An antibody Fv against a DUF3630 family protein

Our target was a DUF3630 family protein from the Alteromonas/Salinimonas group, or possibly one domain of it.

Its sequence was: MQQLNSETIRQALSSQSDIIQVQMALPATPLKTEQFIHELAQAGGFRASNIDWGADRCQAILTKQDISAVLCIEWLCEAIWIEPTGTTDLVQIWHAFGLR

We started from this antibody Fv: VH: DVQLQESGPSLVKPSQTLSLTCSVTGDSVSSNFWSWIRKFPGNRLEYMGFVFDEEIPGYNPSLKSRISITRDTSKNQYYLDLNSVTTEDTATYYCANGGRPYWGQGTLVTVSA VL: DIVLTQSPATLSVTPGNSVSLSCRASQSVGSRLHWYQQKSHESPRLLIKYASMLVSGIPSRFSGSGSGTDFTLSINSVETEDFGMYFCQQSKGTPATFGGGTKLEIK

Structure prediction before any mutation:
Amino acid sequence: MQQLNSETIRQALSSQSDIIQVQMALPATPLKTEQFIHELAQAGGFRASNIDWGADRCQAILTKQDISAVLCIEWLCEAIWIEPTGTTDLVQIWHAFGLR
Amino acid sequence: DVQLQESGPSLVKPSQTLSLTCSVTGDSVSSNFWSWIRKFPGNRLEYMGFVFDEEIPGYNPSLKSRISITRDTSKNQYYLDLNSVTTEDTATYYCANGGRPYWGQGTLVTVSA
Amino acid sequence: DIVLTQSPATLSVTPGNSVSLSCRASQSVGSRLHWYQQKSHESPRLLIKYASMLVSGIPSRFSGSGSGTDFTLSINSVETEDFGMYFCQQSKGTPATFGGGTKLEIK
């Protein structure tokens, strides 16, 4: 089992107008998916919860103090992204991963 | 190169089981994320479900009571069985690699009396 | 479900000329609109993610623009290998949906 480090994760993040793209390989099994979600969350200081499987994607809620977001993995378009929820700004999530 | 090819009947009667086969070449069906997707008239796509190596299928909740996705590693094939079909199951059915751009060409299945 | 409407349905072009393909969403999808190419009897190929991000290995003559409800795929100086079907796909809502496609064919 390979563990993600903070620098690898920082290099994979890209900001777009309404989401943070995670430019990493998609997990290939359900177990690796859950591991990926928790490791990515930990790298930003988030707790991951409410892991939910739909027909085409997996989603998880990320929380850190008063910051909230959703992490999404969609295999159809080979995409991983993070979007803010509630009153959270995208910039707050960006800074949580140690980025300016 | 990974190639996926759907096969099975093009016409199924209501209340019967729709059964399709996906034949995989260029990769082993015993690994990876293998899925079925259908496209209804009017362009609505529905991810039906998937199967992994460890016998871990995941199914769309709307189909959970009537869907089964299985595999046969000796033939390098995986299968869709959809029970108790109605005319609303008329669609083009695709097999696809779950984390790749590899899709089959699709097969139209019409459900009618 | 979010409906994607592509236009035109068919686009005839002489190689070397440039084209633009339109995709309109029934409600805002933000930047979560992706473009695929599918040639006859081939698997779909992802060209562009997130409206404008060119996928690695895709020629730079392809580009995407737009946000919200109106999106465009542009092909600068069409080559003979570019003929085929193009469709958009949204990942804002669940389930993911696809447009009906634009057929790019030789004039």

The site combined strand residues such as Ile19, Trp81 and Glu83, a helical patch at Pro30, and loops carrying Asp18, Trp53 to Asp56, and Trp75 to Glu78. Target residues have no prefix, while H: and L: mark the antibody's heavy and light chains, each numbered sequentially. Every structure and binding effect you will meet here was computed, and none was measured. Each mutant was built on the best design so far, the incumbent.

Versus the starting design, H:G98D/L:G93D was predicted to be the weaker binder. In CDR-H3, H:Gly98 had only grazed Trp75 and Leu76, whereas the aspartate packed against Trp75 and hydrogen-bonded to it. Position L:93 stayed at the fringe of Arg57. Burying a carboxylate may have cost more than the new bond repaid.

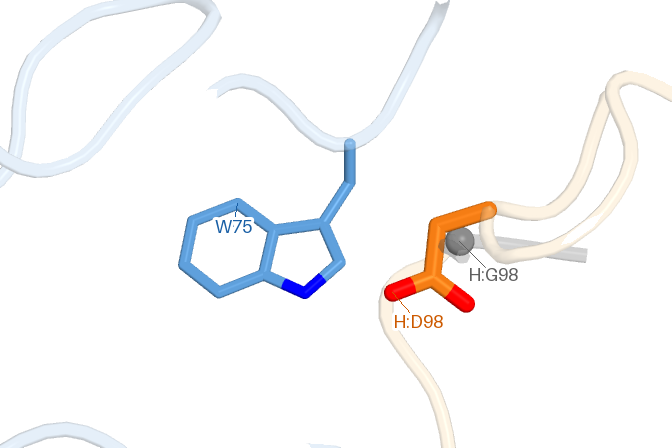
H:G98D beside Trp75, with the old side chain gray, the new one orange and target residues blue. The close-ups each come from a single predicted structure, whose polar contacts are dashed; the discussion ignores those that don't recur across predictions.

Swapping in H:F52L/L:S91G gave a much stronger predicted binder. In CDR-H2, H:Phe52 had rested on Ala28, Thr29 and Pro30, while the leucine lay against Pro30 and Trp53. In CDR-L3, L:Gly91 kept the serine's backbone hydrogen bond to Arg57. New bonds joined L:Lys49 to the Cys77 backbone and L:Thr94 to Asp56. Smaller residues may have let the loops settle better, though neither mutation was tested alone. Both were carried forward in the new incumbent.

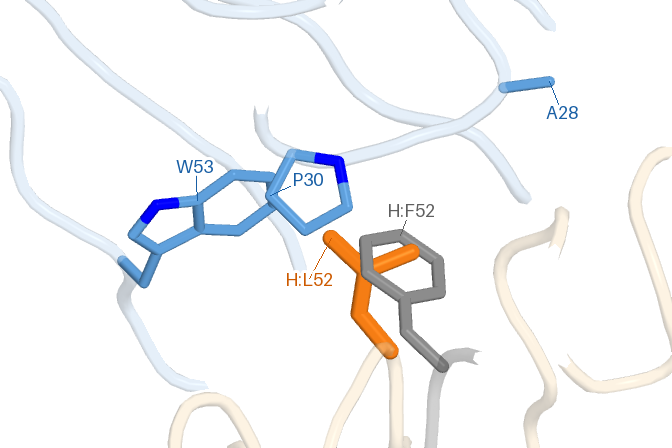
H:F52L near Ala28, Pro30 and Trp53, with the old binder laid onto the new pose.

By the model's reckoning, H:L52H/L:P95I bound far more weakly than the incumbent. The histidine kept Pro30 but lost Trp53, perhaps because a polar ring suited that hydrophobic patch less well. L:Ile95 packed on Ala55, which the proline had merely brushed. Over in CDR-L1, the salt bridge from L:Arg32 to Asp18 disappeared.

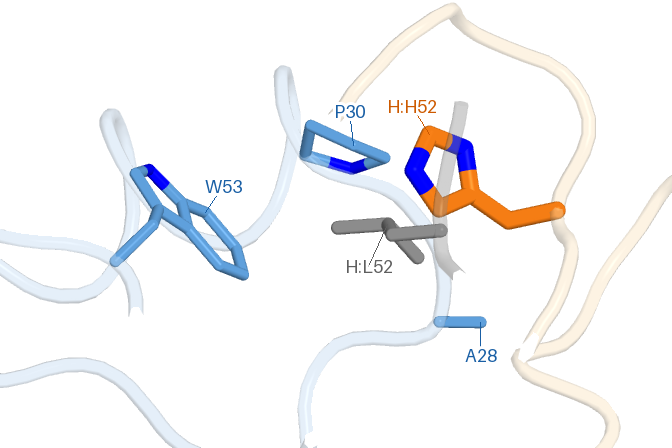
H:L52H with Ala28, Pro30 and Trp53.

Against the incumbent, H:G99L/L:T94R was probably much the weaker binder. H:Gly99 had made a backbone-to-backbone hydrogen bond with Leu76, and the leucine gave it up for packing on Ala28. L:Arg94 traded the threonine's bond to Asp56 for a salt bridge with Asp52 and a bond to Gln59, but brought its positive charge close to Arg57. The lost bonds and that repulsion plausibly outweighed the gains.

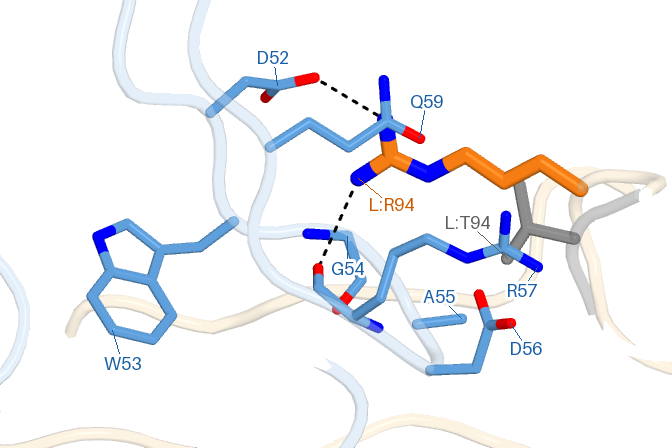
L:T94R among Asp52, Asp56, Arg57 and Gln59.

With H:N32T/L:P95H, the binder ended up weaker in the prediction. Both positions stayed peripheral, H:32 beside Ala28 and L:95 beside Ala55 and Asp56. Yet L:Arg32 lost Asp18 and Ile19. The proline may have mattered by holding CDR-L3 in shape, although the local contacts did not explain the result.

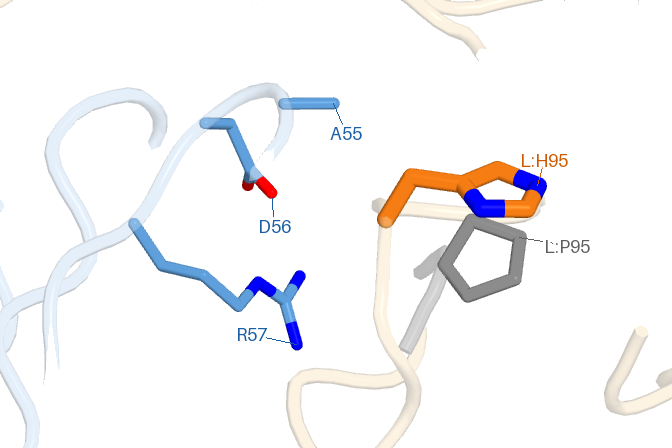
L:P95H beside Ala55, Asp56 and Arg57.

The model rated H:N32F/L:K49V a far weaker binder than the incumbent. H:Phe32 found no lasting contact. The framework residue L:Lys49 had hydrogen-bonded to the backbone of Cys77 and Glu78, which a valine side chain cannot do, and L:Val49 packed on Trp81 instead. The pose shifted and put L:Arg32 near the like-charged Arg57, suggesting that the lysine had been an anchor.

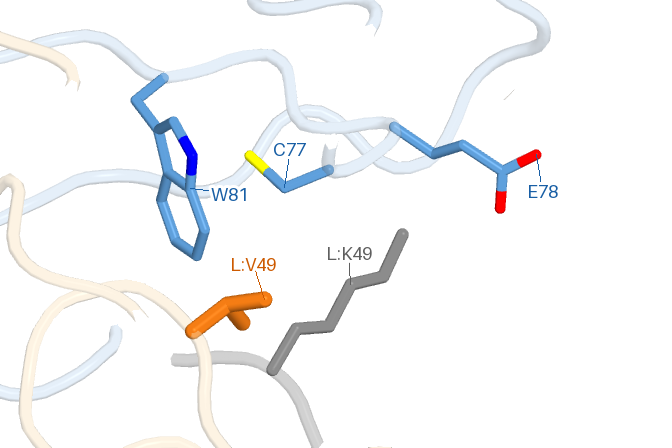
L:K49V with Cys77, Glu78 and Trp81.

Compared with the incumbent, H:F33W/L:Y50S was expected to bind much more weakly. In CDR-H1, H:Phe33 had packed on Trp75, and the tryptophan added Leu26, Ala28, Glu78 and a bond to the Trp75 backbone. In CDR-L2, however, L:Tyr50 had covered Ile19, Gln21, Ala79 and Trp81 and bonded to the Ile80 backbone, and serine hardly reached the target. Uncovering that strand surface seemed the likelier cause.

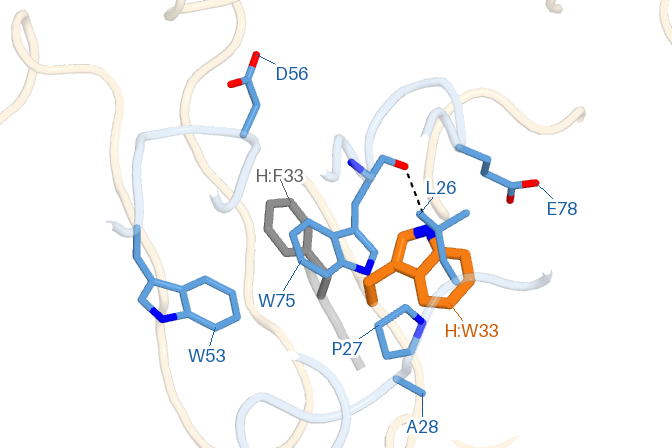
H:F33W among Leu26, Ala28, Trp75 and Glu78.

Putting in L:Y50K/L:T94F left a far weaker predicted binder. The model could not place this mutant with confidence, so its contacts were unknown. Chemically, lysine lacked the flat ring that had covered the strands, and phenylalanine lacked a hydroxyl for Asp56.

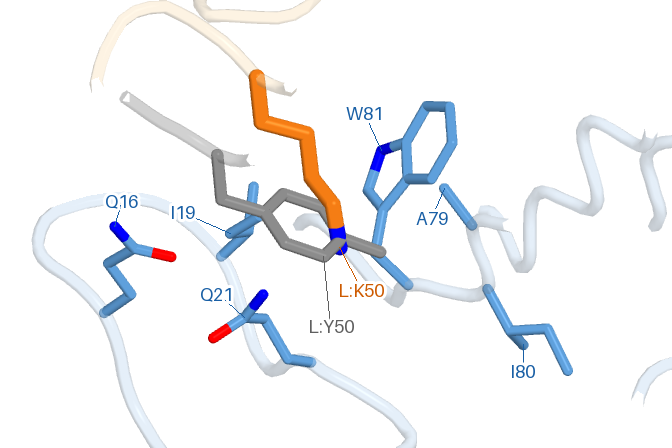
L:Y50K with Ile19, Gln21, Ala79, Ile80 and Trp81.

As the model saw it, L:G30E/L:G91T bound far more weakly than the incumbent. Again no reliable pose emerged. L:Gly30 had sat at the edge of Asp18, where a glutamate might be repelled. L:Gly91 had bonded to Arg57 through its backbone, and a branched threonine might crowd a spot that had accommodated serine and glycine.

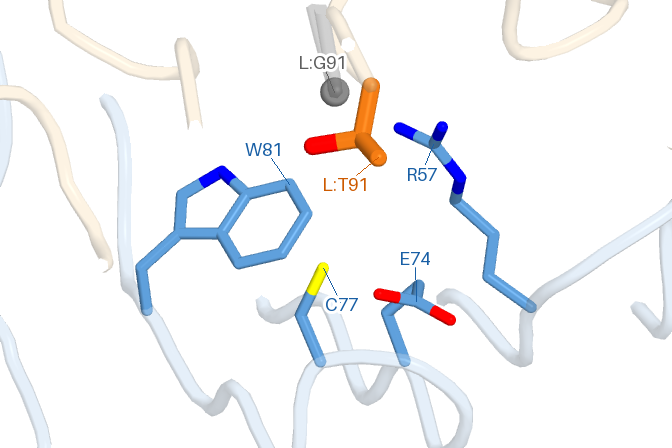
L:G91T near Arg57, Glu74, Cys77 and Trp81, with the mutant laid onto the earlier design's pose.

Versus the incumbent, H:L52F/L:P95F was probably the weaker binder. The restored H:Phe52 covered Ala28 and Thr29 as well as Pro30 and Trp53, and L:Phe95 packed on Ala55. But H:Ile56 lost Trp53, and L:Arg32 lost Asp18 and Ile19. That Asp18 salt bridge had now broken with each replacement of L:Pro95, so we could not simply blame the ring at H:52.

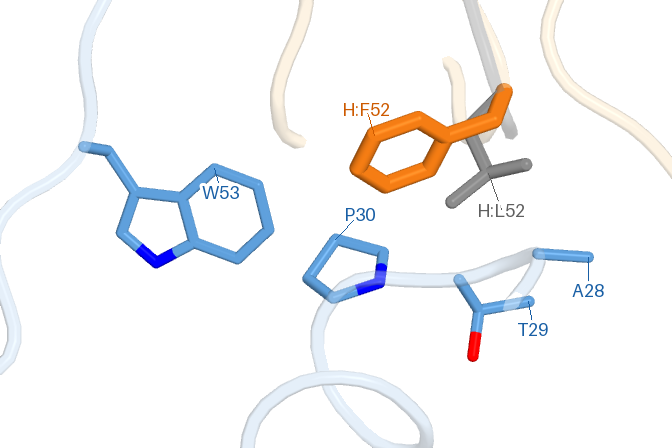
H:L52F with Ala28, Thr29, Pro30 and Trp53, the old binder laid onto the new pose.

Swapping in H:I56W/L:R32K made the predicted binding far weaker. H:Trp56 touched Pro30 and Trp53 just as the isoleucine had. L:Lys32 kept the salt bridges to Asp18 and Glu83 and the packing on Trp81, but lost Ile19, and L:Lys92 lost its salt bridge to Glu83. Arginine's broad, flat tip may have fitted better, though these modest changes hardly accounted for so large a drop.

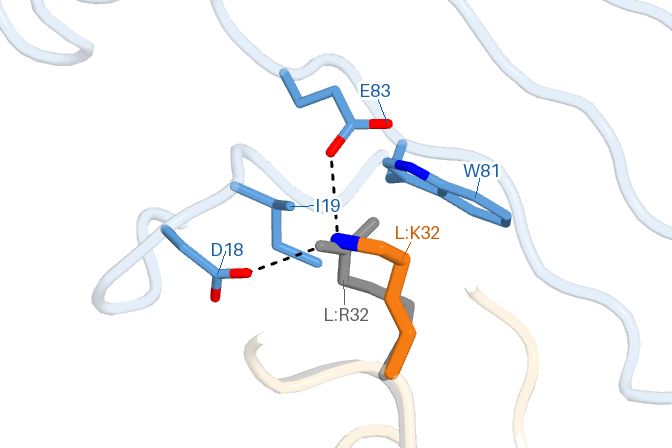
L:R32K with Asp18, Ile19, Trp81 and Glu83.

By the model's estimate, H:N32S/L:A96D was a much weaker binder than the incumbent. H:Ser32 gained a backbone bond with Ala28. L:Asp96 kept the alanine's backbone bond to Asp56 and formed a salt bridge with Arg57, but it also sat close to the acidic Asp56 and Glu74. Repulsion probably dominated, and the bridge from L:Lys92 to Glu83 was lost too.

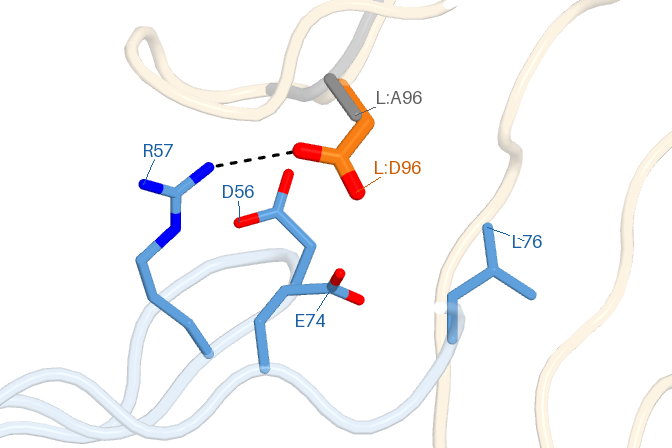
L:A96D among Asp56, Arg57, Glu74 and Leu76.

Set against the incumbent, H:F33M/L:G93R was predicted to be the stronger binder. The methionine packed on Trp75, as the phenylalanine had. L:Arg93 lost the glycine's backbone bond to Arg57 and only skirted that residue, but neighbouring L:Thr94 gained packing on Arg57 and a bond to the Ala55 backbone. CDR-L3 may have seated itself better, or the flexible methionine may have fitted Trp75 more comfortably. The pair could not be separated, and both went into the new incumbent.

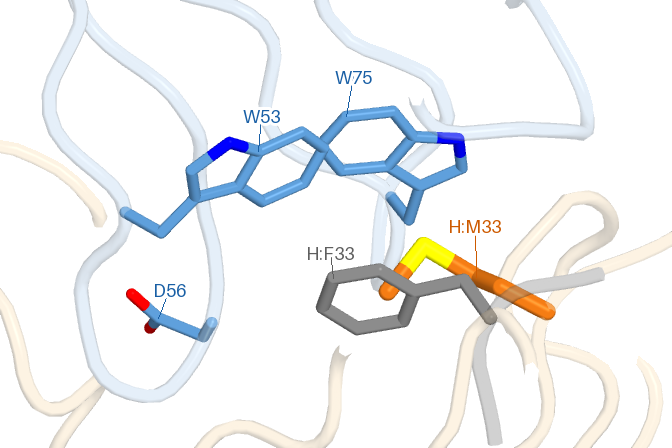
H:F33M with Trp53, Asp56 and Trp75.

With H:G58R/L:R32Y swapped in, the modelled binding ended up far weaker. H:Arg58 packed on Trp53 and Ala55, where glycine had made little contact, while H:Ile56 lost Trp53 and H:Asp53 lost Pro30. L:Tyr32 still covered Ile19 and Trp81 and hydrogen-bonded to Trp81 and Glu83, but it could not form the arginine's salt bridges. A neutral ring was presumably a poor substitute between Asp18 and Glu83.

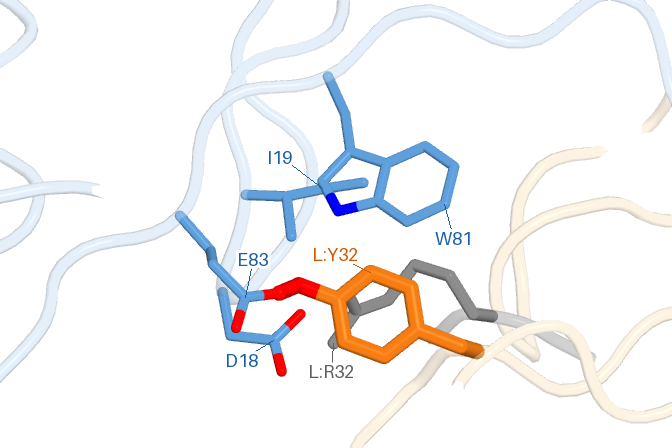
L:R32Y with Asp18, Ile19, Trp81 and Glu83.

By the model's reckoning, H:D53E/L:Y50F was a weaker binder than the incumbent. The longer acid at H:53 moved from Pro30 to Thr29. L:Phe50 kept Ile19, Gln21 and Ala79 and added Trp81, but without a hydroxyl it lost the bond to the Ile80 backbone. This drop was smaller than those involving serine or lysine there, consistent with both ring and hydroxyl contributing.

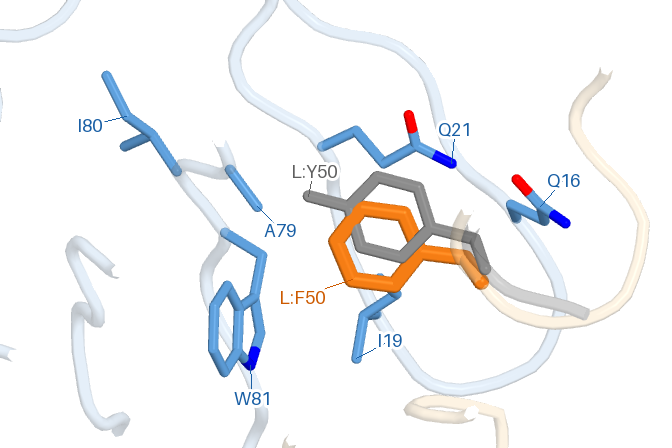
L:Y50F with Ile19, Gln21, Ala79, Ile80 and Trp81.

The best design overall therefore carried H:F33M/H:F52L/L:S91G/L:G93R. It was predicted to bind far more strongly than the starting design, and its interface was modelled with confidence.

Its sequence was: VH: DVQLQESGPSLVKPSQTLSLTCSVTGDSVSSNMWSWIRKFPGNRLEYMGFVLDEEIPGYNPSLKSRISITRDTSKNQYYLDLNSVTTEDTATYYCANGGRPYWGQGTLVTVSA VL: DIVLTQSPATLSVTPGNSVSLSCRASQSVGSRLHWYQQKSHESPRLLIKYASMLVSGIPSRFSGSGSGTDFTLSINSVETEDFGMYFCQQGKRTPATFGGGTKLEIK

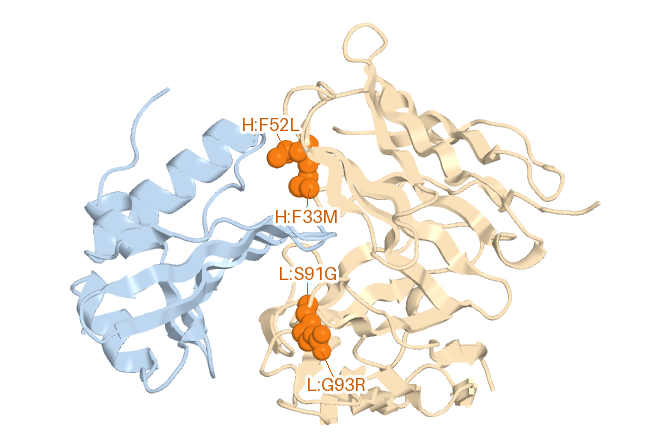
The final complex, with the target pale blue, the binder pale orange and side chains that differ from the start as orange spheres.

So what did this target want, bearing in mind that the mutations always came in pairs? On the light chain, the predictions favored arginine at L:32 to bridge Asp18 and Glu83, tyrosine at L:50 to cover the strands and bond to Ile80, and lysine at L:49 to hold the Cys77 and Glu78 backbone. Along the stretch from Ala55 to Arg57, they favored glycine at L:91, a hydrogen-bonding threonine at L:94, proline at L:95 and a small neutral residue at L:96, with arginine accepted at L:93.

On the heavy chain, they favored moderately sized hydrophobic side chains: leucine at H:52 and isoleucine at H:56 against Pro30 and Trp53, and methionine at H:33 against Trp75, with the framework packing on Leu76. They argued against adding an acid beside Asp56 and Glu74, pressing a positive charge against Arg57, or replacing the glycines at H:58, H:98 and H:99. Extra contacts from a bulkier side chain were no guarantee of better predicted binding, especially when the hold on Asp18 or Glu83 slipped.